# Side-chain swaps in a minibinder against a Rhodospirillales histidine kinase

The target is a histidine kinase from Rhodospirillales, possibly a single domain of it: MRIADVLACKSGAVITIAPNAQVVTAISALAENNIGAVPVCGADEVMVGILSERDVVRELMTRGRSFLDLKINDVMTTNVFTCSPEDDTSYAMEVMQANRFRHIPVVENGRPIAMISTRDLMGAVLEETVEQRRTLAVAYEMMR

The starting design is a 63-residue minibinder: SLANQEEIAEVEKLIRDLRGFIRDMEAEVAASSKDTTRDKKIIAFLKRIVRSLEGEVVDIANQ

A model of the two together, with the target as the first chain:
């Protein structure tokens, strides 16, 4: 299965945020869109970092509420592993497992086109497996 | 497995710490005479994260 196949099951444009925005703006984006991570994009929508819910929560508890007023570029993760629509889902799962990431950006020409969670990948793989078993069952009955 | 138990312990610690932080923030909001609209939105966000983490613990435990 390709990452492009997983994206076909997702709707809506990718939600991104600017590096000069405040953390509180990122929290609003995470909450309003019910997403676990948001790519940070600079000029020409080129991805420069990522900010996850879990990291935000940890930093908020550590730094206190003044964290909300910091700029995203000062707190974002910049060493970001990504995938492409052409990648196999097994590659994305291996990267996420090896680095303990729960989300991976899908990037094309330096620009994020989607964000995929571990649950998105597992859901798509499960759905494909169920459909393959159903298709094989139908084919078997047709051949009897 | 041992790896699953370690992961559960990490998530459960995060849940405990986050609940404590939420409780403290709620107390500050209750005592404040200032506009607390932003703080209440942050509390609601954090409570949703607690529920998500609790679901994660259940999912790991069922592996």
């Amino acid at each position: 299965m390709r990452i492009a196949d997983v994206l076909a099951c997702k709707s809506g444009a990718v939600i991104t945020i600017a590096p000069n925005a405040q953390v509180v703006t990122a929290i609003s984006a995470l909450a309003e869109n019910n997403i676990g991570a948001v790519p940070v994009c600079g000029a020409d929508e080129v991805m420069v970092g990522i900010l996850s819910e879990r990291d935000v929560v940890r930093e908020l508890m550590t730094r206190g509420r003044s964290f909300l007023d910091l700029k995203i570029n000062d707190v974002m993760t910049t060493n970001v592993f990504t995938c492409s629509p052409e990648d196999d889902t097994s590659y994305a799962m291996e990267v996420m497992q090896a680095n303990r990431f729960r989300h991976i950006p899908v990037v094309e020409n330096g620009r994020p086109i989607a964000m995929i969670s571990t649950r998105d990948l597992m859901g798509a793989v499960l759905e494909e497996t169920v459909e393959q078993r159903r298709t094989l069952a139908v084919a078997y009955e047709m051949m009897r | 497995s041992l790896a699953n138990q370690e992961e559960i312990a990490e998530v459960e610690k995060l849940i405990r710490d986050l609940r404590g932080f939420i409780r403290d923030m709620e107390a500050e909001v209750a005592a404040s005479s200032k506009d607390t609209t932003r703080d209440k939105k942050i509390i609601a966000f954090l409570k949703r994260i607690v529920r998500s983490l609790e679901g994660e613990v259940v999912d790991i435990a069922n592996q």

The site is largely helical. It combines a nonpolar patch, including target V24, I27, V57, L60, M61 and L68, with the arginines R54, R58, R65, R100, R102 and R119 and polar residues such as S28, E32 and E53. The binder lays two helices across it.

All structures and binding effects here are computed rather than measured, so they may be mistaken. Each trial makes one swap in the current lead, the best design so far, and is judged against it.

## Trial 1: Q63E

Binder Q63, at the end of the chain, has no lasting contact with the target. What happens when it becomes glutamate?

The swap is predicted to strengthen binding, and it joins the current lead. E63 forms a salt bridge with target R102 and rests against M122. Binder E7 and E10 also gain bridges to target R54 and R100, while some nonpolar contacts elsewhere lapse. A negative charge probably suits this arginine-rich end of the site.

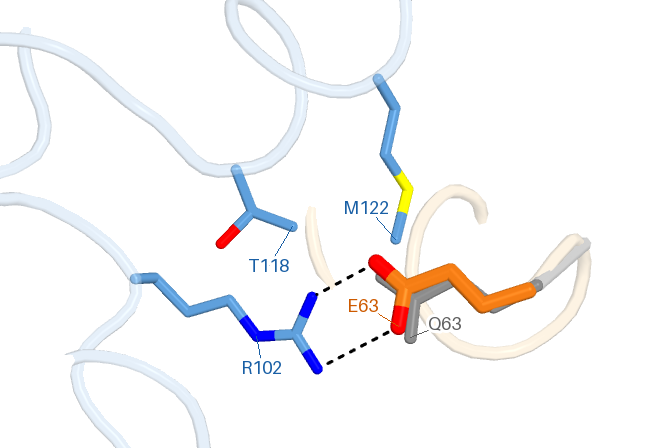
Q63E near target R102, T118 and M122, with the old side chain in gray, the new one in orange and target residues in blue. These views use one predicted model apiece and draw its polar contacts as dashes; only those that persist from model to model count as bonds in the text.

## Trial 2: E56K

On helix 2, binder E56 pairs with target R54 but lies near the like-charged E53. How does lysine fare there?

It is expected to reduce affinity sharply and is dropped. K56 finds no steady partner, the binder shifts, and its E7 and E10 lose their salt bridges. Attraction to target R54 seems to outweigh any repulsion from E53.

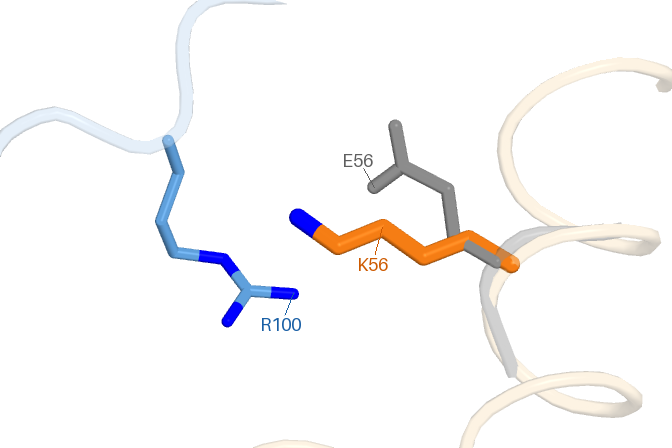
E56K, shown with target R100.

## Trial 3: L18Y

Binder L18, on helix 1, leans on target V57. What does tyrosine do in its place?

This variant is predicted to bind far worse, so leucine stays. Y18 reaches target V57 and M61, but the binder moves, separating its E7 and V11 from target R54 and its L14 from V57. The ring may be too bulky for the helix to keep its seat.

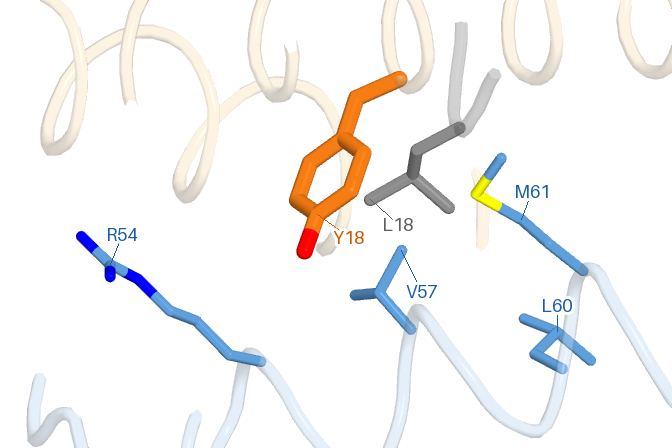
L18Y among target R54, V57, L60 and M61.

## Trial 4: L14R

Binder L14, also on helix 1, nestles against target R54, V57 and R58. What follows from a swap to arginine?

The change is computed to be strongly unfavorable and is discarded. R14 holds no stable contact, and the binder shifts, losing the bridges from its E7 and E10. Repulsion from the target's arginines is a likely cause.

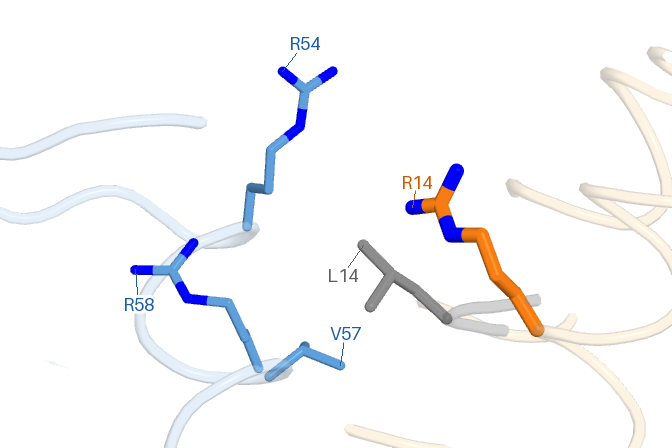
L14R beside target R54, V57 and R58.

## Trial 5: F45W

In the current lead, F45 on helix 2 lies against target S28, A31 and E32. How does the larger tryptophan compare?

It is predicted to weaken binding and is not kept. W45 touches target I27, A31 and V57 and hydrogen-bonds to E53, but the binder shifts and helix 1 gives up contacts with target R54 and V57. The local gains apparently cost more elsewhere.

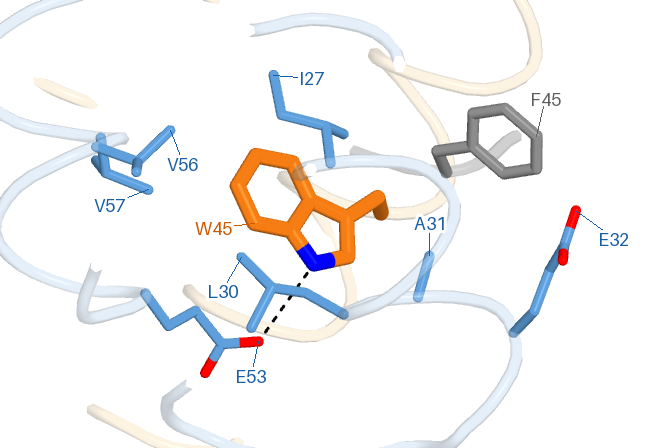
F45W with target I27, A31, E32, E53 and V57.

## Trial 6: G55N

Binder G55, on helix 2, only grazes target R119. What does asparagine do here?

Predicted binding is about the same, and glycine stays. N55 also just brushes R119, which suggests that the position is peripheral.

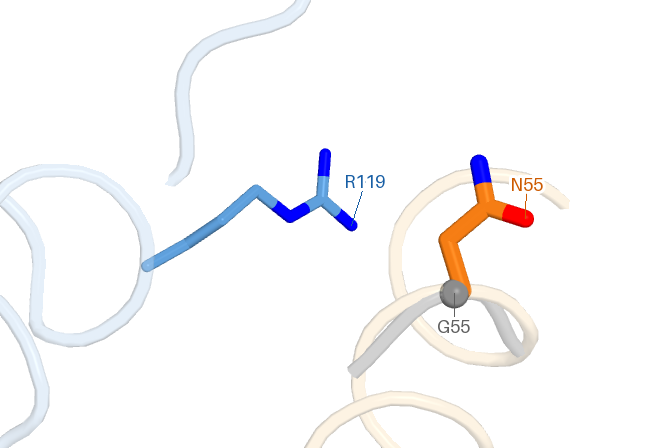
G55N near target R119.

## Trial 7: I42V

Binder I42, on helix 2, sits against target V24 and L68. What is the effect of valine, one carbon smaller?

Affinity is expected to fall steeply, so isoleucine remains. V42 keeps target L68 but loses V24, and helix 1 loses contacts with target R54 and V57. The extra carbon may be needed to fill this nonpolar spot and seat the binder.

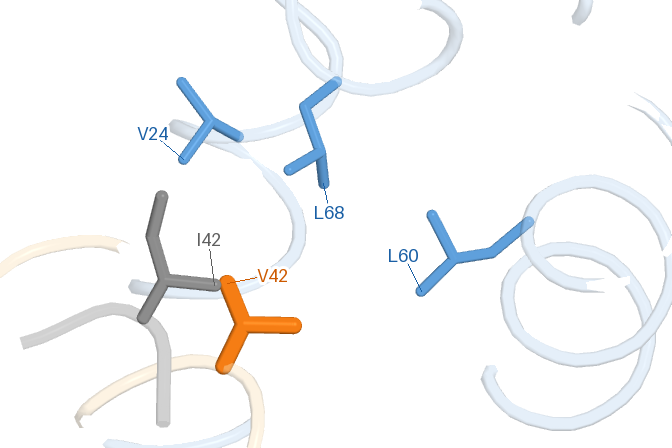
I42V with target V24, L60 and L68.

## Trial 8: E10M

Binder E10, on helix 1, forms a salt bridge with target R100. What if it becomes methionine?

The design is predicted to bind much worse and is set aside. M10 has no regular partner, and binder V11, F21 and I42 lose touch with target R54, R65 and V24, respectively. The missing bridge may contribute in this particular lead, but with changes so widespread it need not be the cause.

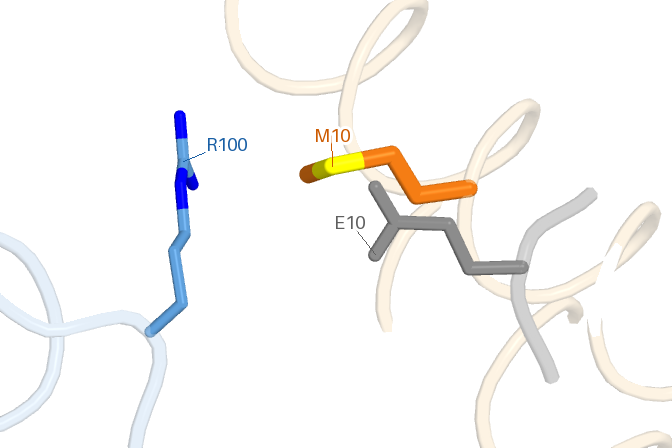
E10M near target R100.

## Trial 9: F45D

Binder F45 still meets target S28, A31 and E32. How does a small, charged aspartate compare with the ring?

The swap is computed to be favorable and joins Q63E in the current lead. D45 hydrogen-bonds to target S28 and keeps contact with A31, although it lies near the negative E32. Binder K41 now bonds to target S28 and pairs with E32, and binder R38 bonds to the backbone of target L68. A small polar residue probably suits this edge better than a ring, with K41 perhaps offsetting the repulsion.

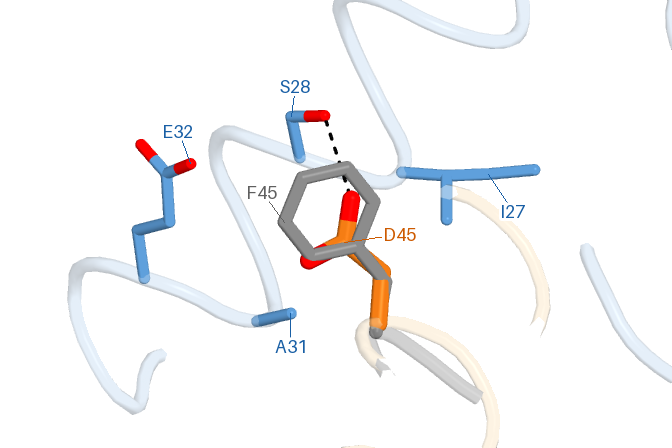
F45D with target I27, S28, A31 and E32.

## Trial 10: E63D

Binder E63 pairs with target R102 and touches M122. What comes of shortening it to aspartate?

The swap is computed to be neutral, and E63 stays. D63 loses the M122 contact but keeps the bridge, so charge appears to matter more than length.

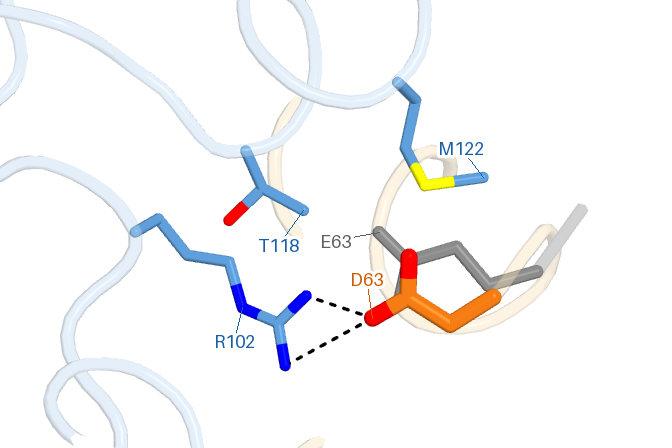
E63D near target R102, T118 and M122.

## Trial 11: L18P

Binder L18 still rests on target V57. What happens with proline?

Little change in affinity is expected, and the current lead stands. P18 touches target V57 and M61, while binder E7 loses its bridge to target R102. Compared with tyrosine, a compact residue seems easier to accommodate, though the lead has changed in between. Proline usually strains a helix, so this tolerance deserves caution.

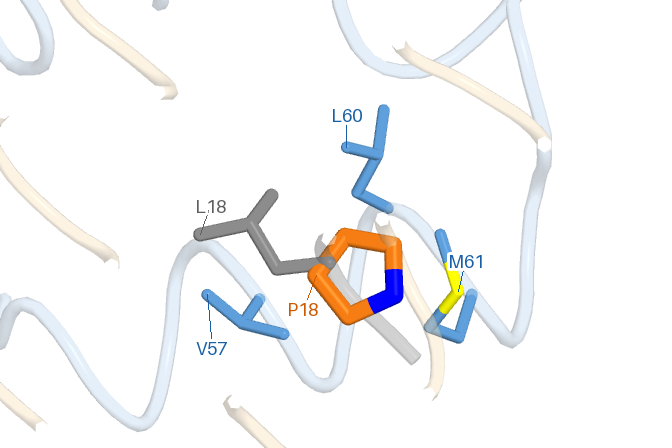
L18P with target V57, L60 and M61.

## Trial 12: L14M

Binder L14 contacts target R54, V57 and R58. How does methionine perform there?

It is predicted to bind about equally well and is not adopted. M14 meets the same residues, as seems reasonable for a nonpolar side chain of similar size.

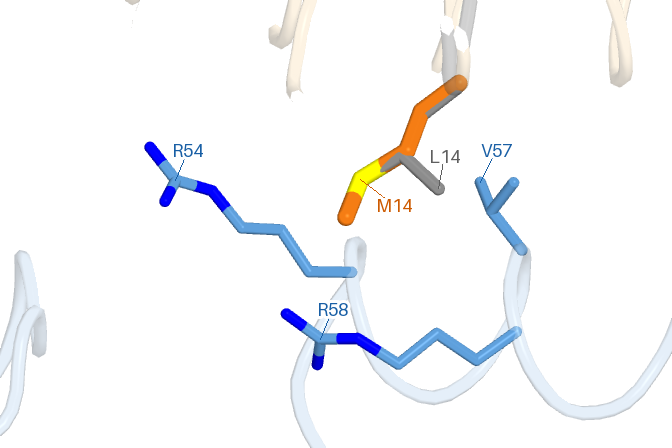
L14M beside target R54, V57 and R58.

## Trial 13: E10R

In the current lead, binder E10 now pairs with target R58. What does reversing its charge do?

Computed binding hardly moves, and E10 is retained. R10 lies against target R100 despite their like charges, while binder E7 parts from target R102 and binder L14 from R58. The contacts do not explain why arginine is tolerated when methionine, in the earlier lead, is not.

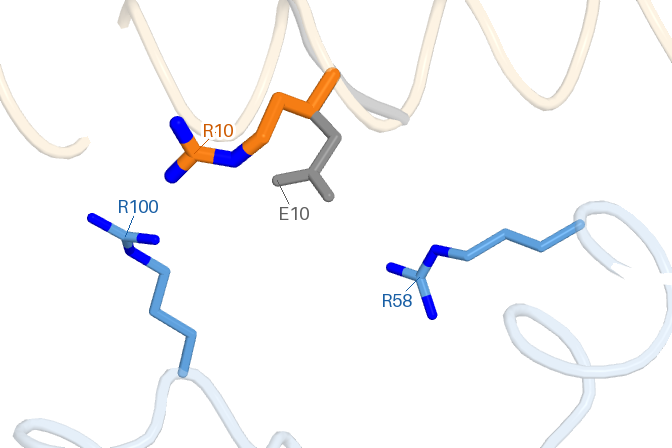
E10R with target R58 and R100.

## Trial 14: E28Y

Binder E28, on helix 1, makes a salt bridge with target R65. What results from tyrosine?

Affinity is expected to stay level, so the swap is passed over. Y28 lies against R65, and that contact may make up for the lost bridge.

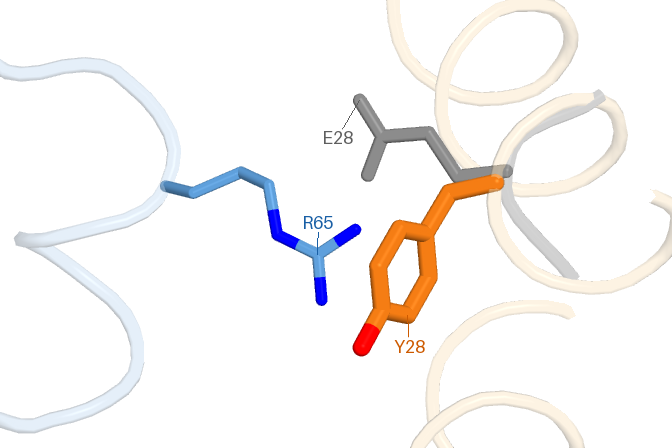
E28Y near target R65.

## Trial 15: L14G

Glycine removes the side chain that binder L14 sets against target R54, V57 and R58. How does the design respond?

It is predicted to bind much as before, and L14 stays. G14 only skims target V57, while binder M25 gains contact with target L68. The contacts do not readily explain so small an effect, but it hints that arginine's problem is what it adds, more than the loss of leucine.

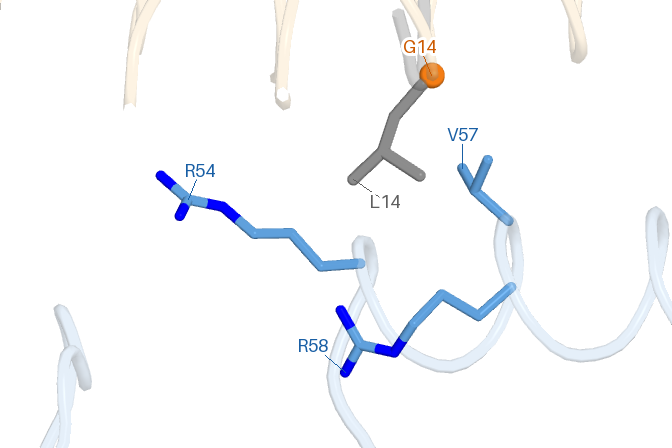
L14G beside target R54, V57 and R58.

## Trial 16: E6F

Binder E6, early in helix 1, pairs with target R100. What does phenylalanine change?

The computed effect is negligible, and the current lead is unchanged. F6 rests against R100, possibly trading the salt bridge for a ring contact of similar worth.

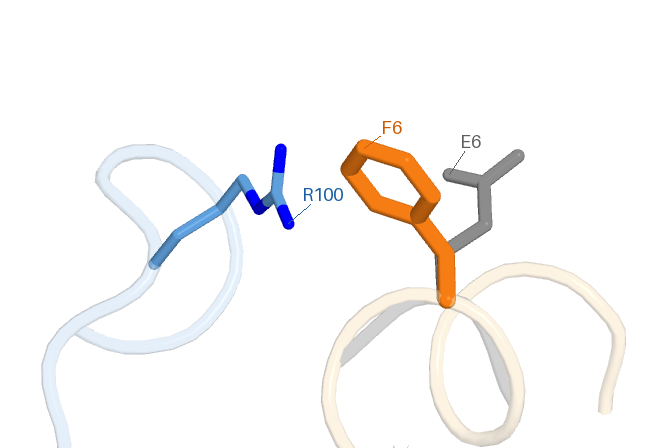
E6F near target R100.

## Trial 17: R38Q

Binder R38, on helix 2, bonds to the backbone of target L68 and pairs with D69. What if it becomes glutamine?

Predicted affinity is essentially unchanged, and R38 remains. Q38 loses both interactions and only brushes target V24. These polar links may add little because water competes for them.

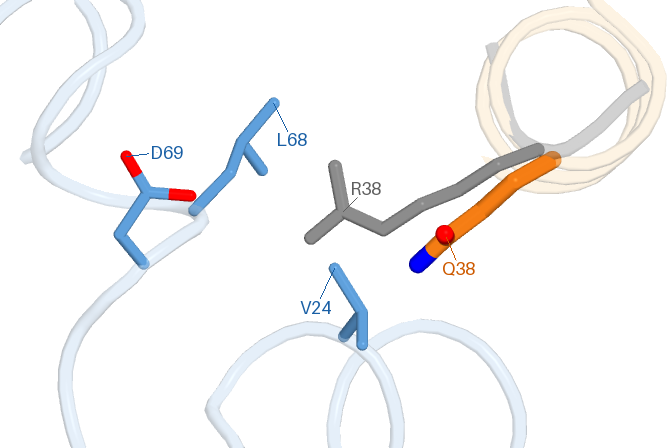
R38Q with target V24, L68 and D69.

## Trial 18: D17V

Binder D17, on helix 1, lies against target M61. How does nonpolar valine compare?

The swap is computed to make little difference and is left out. V17 touches target V57 and M61, but binder F21 loses target M61 and G64, and binder L46 loses L60. Gains and losses may cancel.

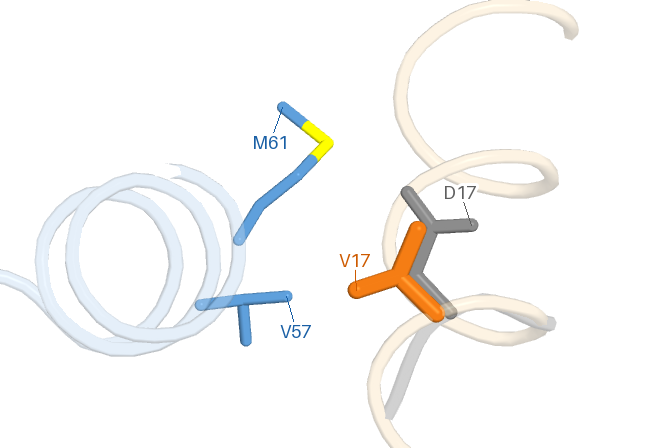
D17V with target V57 and M61.

## Trial 19: E10S

Binder E10 still pairs with target R58. What happens with a small, uncharged serine?

Binding is predicted to hold steady, and E10 stays. S10 has no lasting contact, and binder E7 loses its bridge to target R102. Together with E10R, this suggests that the current lead does not depend on an acid here.

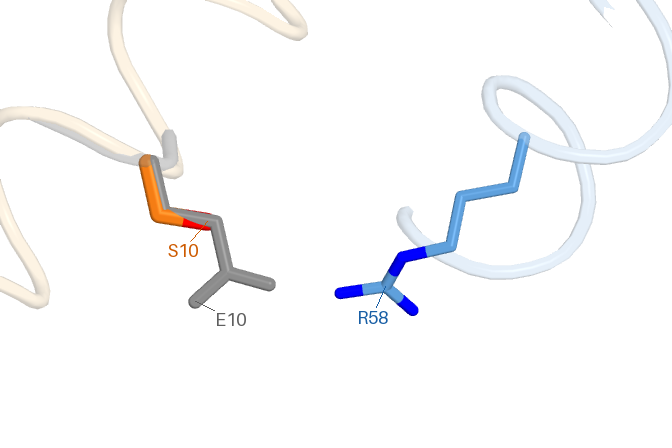
E10S near target R58.

## The final design

The best design carries Q63E and F45D and is predicted to bind far better than the start, with a confidently modelled interface.

Its sequence is: SLANQEEIAEVEKLIRDLRGFIRDMEAEVAASSKDTTRDKKIIADLKRIVRSLEGEVVDIANE

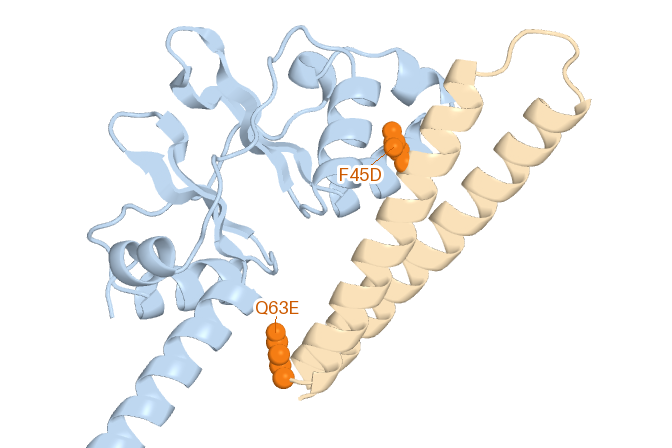
The whole final complex, with the target in pale blue, the binder in pale orange and the side chains from F45D and Q63E as orange spheres.

## What this target wants from a binder

The predictions favor acids facing the target's arginines, most clearly binder E56 opposite target R54, and glutamate or aspartate at binder position 63 opposite target R102. At binder position 45 they prefer aspartate, bonded to target S28 with binder K41 alongside, over an aromatic ring.

On the nonpolar patch, they favor isoleucine at binder position 42, against target V24 and L68. Binder F21 and L46 also cover this patch, though neither is tested. In the final design, binder positions 6, 10, 14, 17, 18, 28 and 38 tolerate the single swaps tried, without predicted gain.

The swaps to avoid, all computed before F45D is in place, are positive charge at binder positions 14 and 56, tyrosine at 18, tryptophan at 45, valine at 42 and, for unclear reasons, methionine at 10.